Q: The target is a DUF4240 domain-containing protein from Micromonosporaceae, possibly just one domain of it: MGEATLSCSAVTVRSVDEYKFWGLIGECRQESGNNTELASRVLFRRLRTLDATGVTEFVRLWERARSRLSSWPVTDAACLLLGPVKEEDLCQIQDWIISYGRTAVERISADPDNLIDLAADAGNARAQWFDEFMTEAHIVVSGAWPLGYDPDGPEDLTGERADLRDPATAHRQFPRLAAFRHDHPERGLPELR

The starting design is a 63-residue minibinder: GKHHFKKDKWTAQRLIKSIQSLHDNTGSGRKKAHYRAILKALHEALARAKALIAIADEETARQ

How does it sit?

A: All structures and binding outcomes here are computed estimates, and none has been measured. In the binder's first helix, D8, T11 and A12 rest against target W145, as do L42 and A45 in the second. Binder K6, K7 and R14 form salt bridges with an acidic stretch comprising target E87, D131 and E132. This design is our first reference.

Q: What does H3R do to the binder?

A: It comes out ahead in the prediction and becomes the reference. Histidine, early in the first helix, only grazes target E87. Arginine also brushes target S70 and P154 through L157. Its positive charge may suit this acidic neighborhood, but such light contacts explain little.

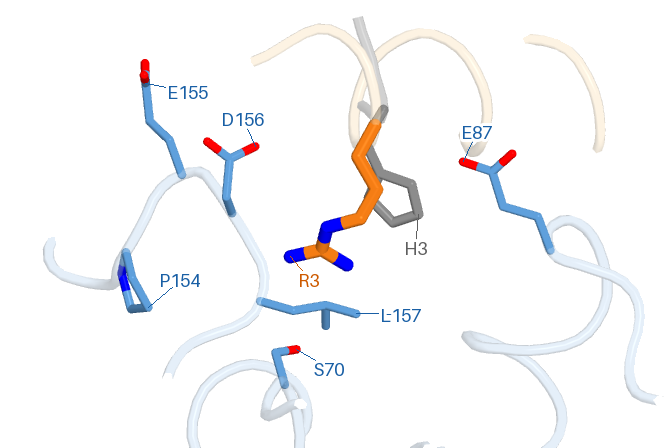
H3R near target E87, E155 and D156, with the old side chain gray, the new one orange and target residues blue. Each close-up shows one of several predicted models, with close polar atoms joined by dashes; the text goes by what most predictions agree on, which may be fewer bonds.

Q: What about L42E with R48V?

A: That variant underperforms badly in silico, with no reliable placement on the target. Binder L42 lies against target W145, which R48 only skims. Putting a charge beside that ring is probably costly, though neither change is isolated.

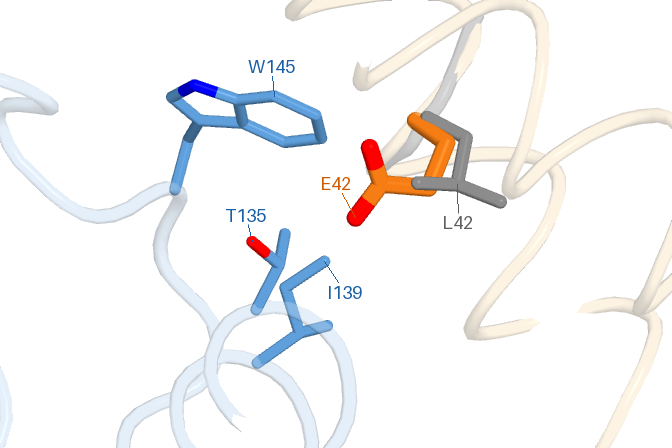
L42E overlaid on the reference pose, near target T135, I139 and W145.

Q: And R14W with L42F?

A: The pair is expected to hurt greatly, and its position is uncertain. Tryptophan cannot make R14's salt bridges to target D131 and E132, while phenylalanine may crowd target W145. Either could be responsible.

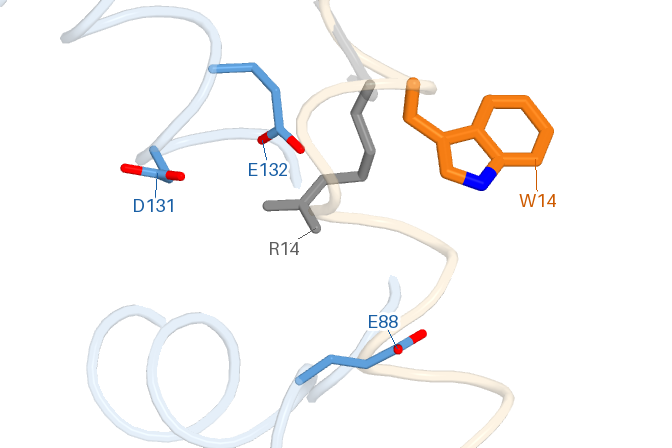
R14W overlaid on the reference pose, near target E88, D131 and E132.

Q: How do W10Y and A12G fare?

A: They fall far behind in the prediction, without a dependable pose. Binder W10 covers target E87 and E88, and A12 meets target W145. Both changes reduce packing surface, and glycine may also loosen the first helix.

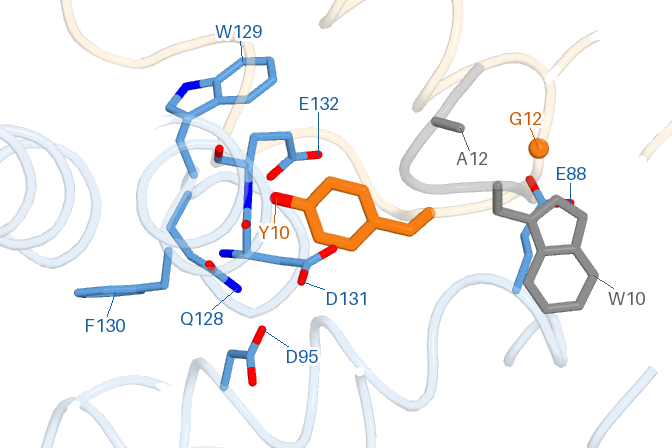
W10Y and A12G overlaid on the reference pose, near target E88, D131 and E132.

Q: What happens with D8M?

A: It is expected to be a much weaker binder, with no clear docking position. Aspartate both touches target W145 and hydrogen-bonds to it. Methionine is longer and a poor hydrogen-bond partner, suggesting that a short polar side chain suits this spot.

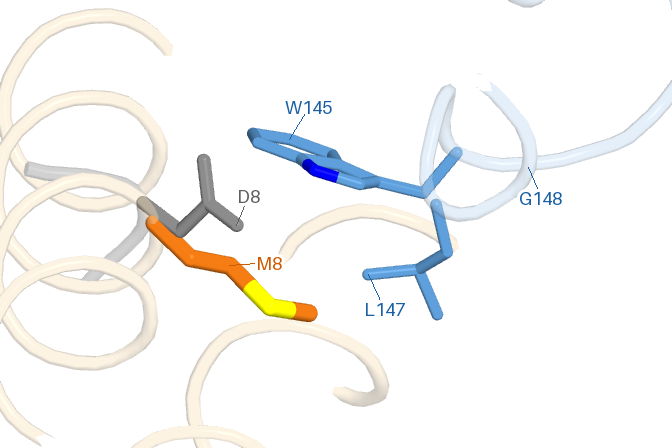
D8M beside target W145, L147 and G148.

Q: And L15A with L42W?

A: This variant strongly underperforms in silico and cannot be placed reliably. Alanine would give up much of L15's contact with target E132 and T135, while tryptophan may be too large beside target W145. Their effects cannot be separated.

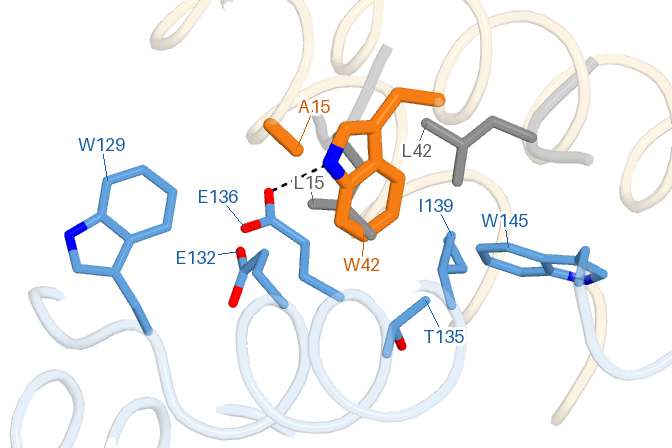
L15A and L42W among target E132, T135, I139 and W145.

Q: What does A45F do?

A: It is expected to hurt severely, leaving no trustworthy pose. Alanine's methyl group sits directly against target W145, so there is probably no room for a phenyl ring.

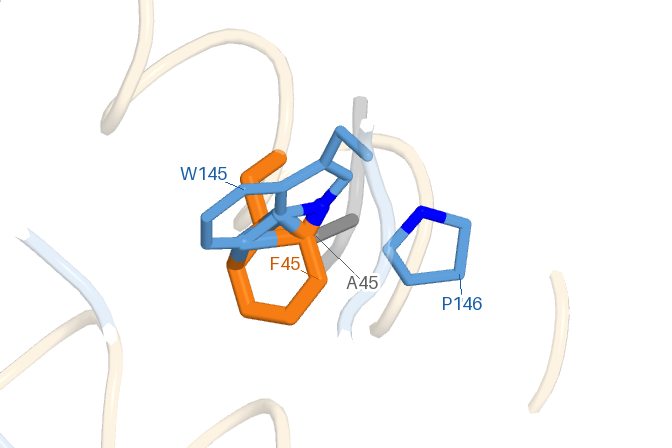
A45F beside target W145 and P146.

Q: How about A12F with I38V?

A: They come out far behind in the prediction, and the binder shifts. Position 12 leaves target W145 for T135 and L147, while position 38, in the second helix, loses target V140. Binder D8 also parts from target W145, and binder H4 from target Y149. The bulky phenylalanine may displace the first helix, though I38V could contribute.

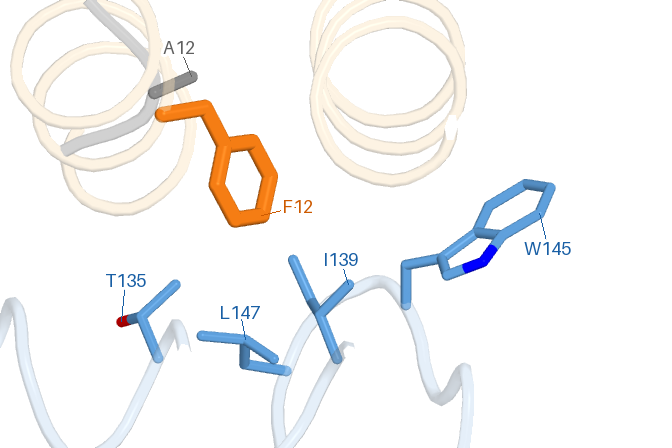
A12F among target T135, I139, W145 and L147.

Q: And A12Q with R14M?

A: The expected result is a far weaker binder, with unresolved placement. Glutamine puts a longer polar group where alanine meets target W145, and methionine removes the charge that pairs with target D131 and E132. Both are plausible costs.

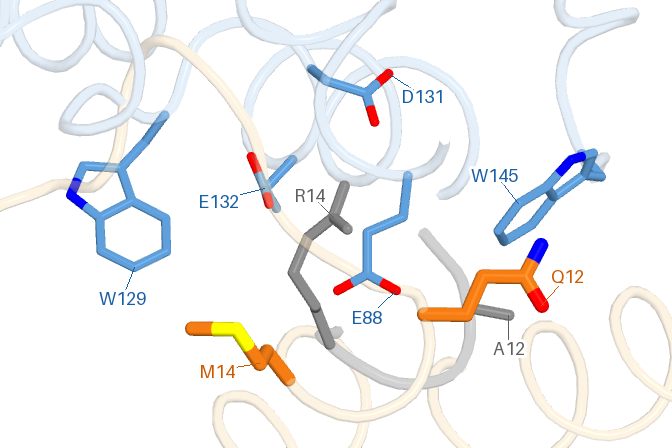
A12Q and R14M overlaid on the reference pose, near target D131, E132 and W145.

Q: What about T11Y?

A: It underperforms by a wide margin in silico, and no convincing pose emerges. Threonine hydrogen-bonds to target D131 and nestles against T135 and W145. Tyrosine's large, rigid ring probably does not fit there.

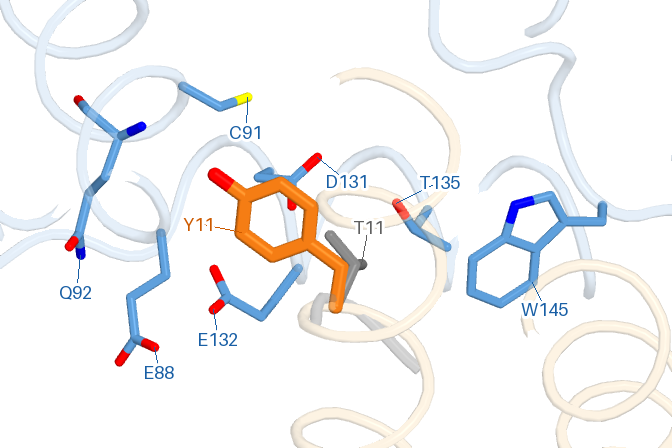
T11Y overlaid on the reference pose, near target D131, T135 and W145.

Q: How do H4M and H34L compare?

A: They land well behind in the prediction, a large drop that leaves the pose uncertain. In the reference, binder H4 leans on target Y149 and E155, and H34, in the second helix, on target V140. The flat histidine rings may fit better than their replacements, but the contacts do not settle why.

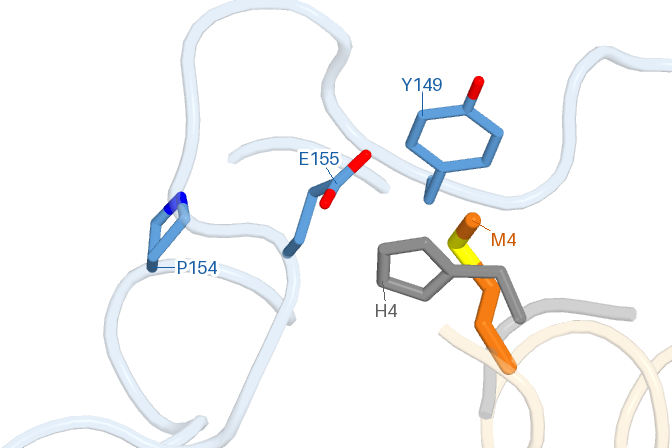
H4M overlaid on the reference pose, near target Y149, P154 and E155.

Q: And A41V with T60E?

A: This variant outperforms by a wide margin in silico and becomes the reference, keeping H3R. In the second helix, A41 only just reaches target I139 and W145, whereas valine sits against both and against A144. Binder I38 also gains contact with target I139. Position 60 has no consistent target contact before or after. Filling a hydrophobic gap is the likelier explanation, but neither change is tested alone.

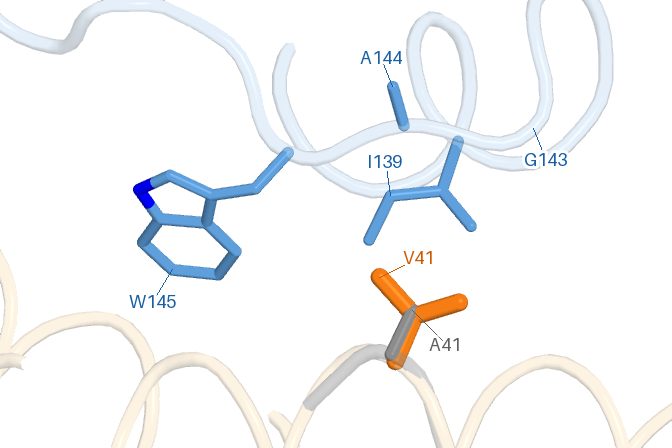
A41V beside target I139, G143, A144 and W145.

Q: What about W10H with V41M?

A: That comes out behind in the prediction, so W10 and V41 stay. Histidine loses tryptophan's packing with target E87 and E88 and merely grazes E132. Methionine keeps target I139 but trades A144 and W145 for G143. Binder R14 also loses its salt bridge to target D131, and binder G1 and R3 their hydrogen bonds to target E155. Either change could explain the decline.

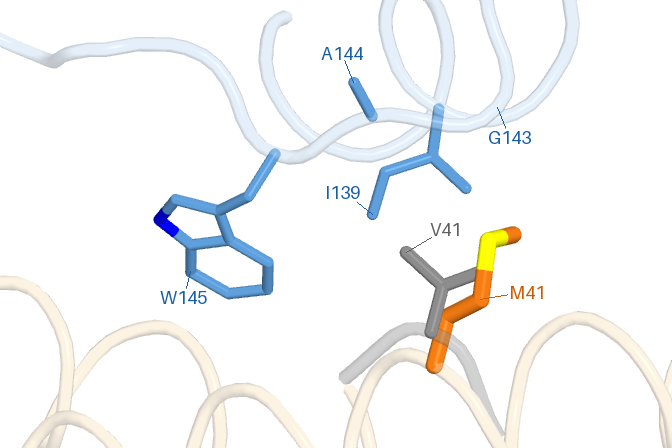
V41M beside target I139, G143, A144 and W145.

Q: And K7R with T11L?

A: They are about level in the prediction, and the reference stands. Arginine, like lysine, touches target C91 and pairs with D131 while lying near the like-charged R66. Leucine loses threonine's hydrogen bond but rests against target D131 and E132 as well as T135 and W145. The added packing may compensate.

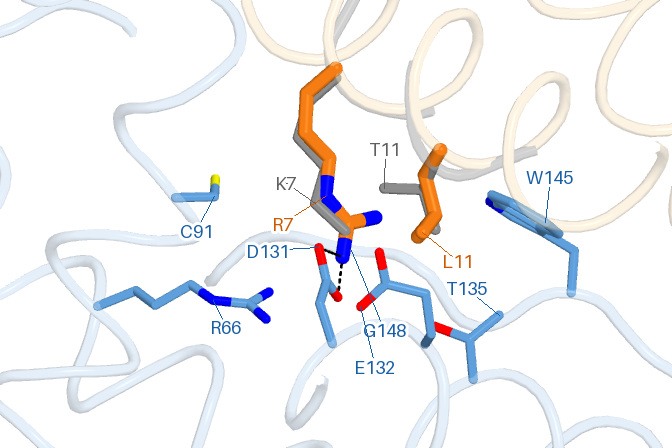
K7R and T11L among target R66, C91, D131, T135 and W145.

Q: What does R3H do?

A: It makes little difference in silico, so R3 stays. Arginine's hydrogen bond to the backbone of target E155 disappears, as does binder G1's bond to that residue, and histidine only brushes target E87. Arginine's earlier advantage may matter less once V41 and E60 are present.

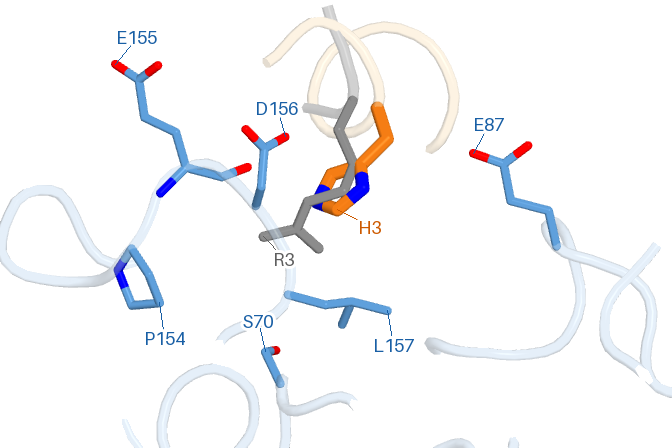
R3H near target E87, E155 and D156.

Q: Which design is best overall?

A: The one carrying H3R, A41V and T60E, which has a confidently modelled interface and is predicted to be far better than the start: GKRHFKKDKWTAQRLIKSIQSLHDNTGSGRKKAHYRAILKVLHEALARAKALIAIADEEEARQ

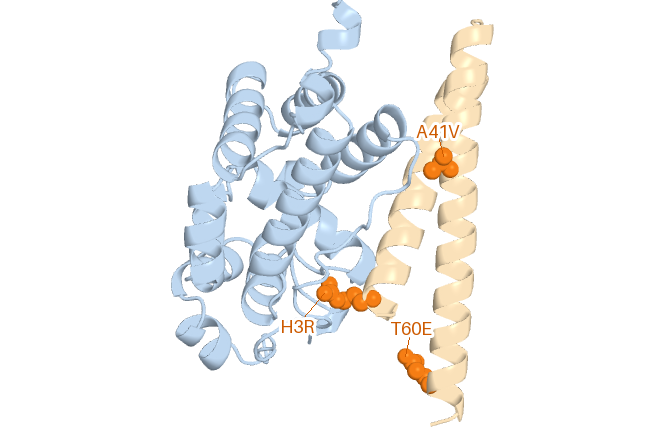
The final complex, with the target pale blue, the binder pale orange and the H3R, A41V and T60E side chains as orange spheres.

Q: What does this target want from a binder?

A: The predictions favor a close fit around target W145: short, polar D8, small A12 and A45, compact hydrophobic V41, and aliphatic L42, with the last two also meeting target I139. Binder position 11 accepts threonine or, at least alongside K7R, leucine.

Along the target's acidic face, the favored design keeps positive charges at binder positions 6, 7 and 14, with W10 and L15 supplying packing. Binder H4 rests on target Y149, while arginine at position 3 appears optional in the final setting.

The clearest things to avoid are bulky aromatics at 11 or 45 and methionine at 8. The predictions also disfavor variants that resize position 12, shrink 10 or 15, remove the charge at 14, lengthen V41, or put a charge or ring at 42, although that evidence comes from paired changes.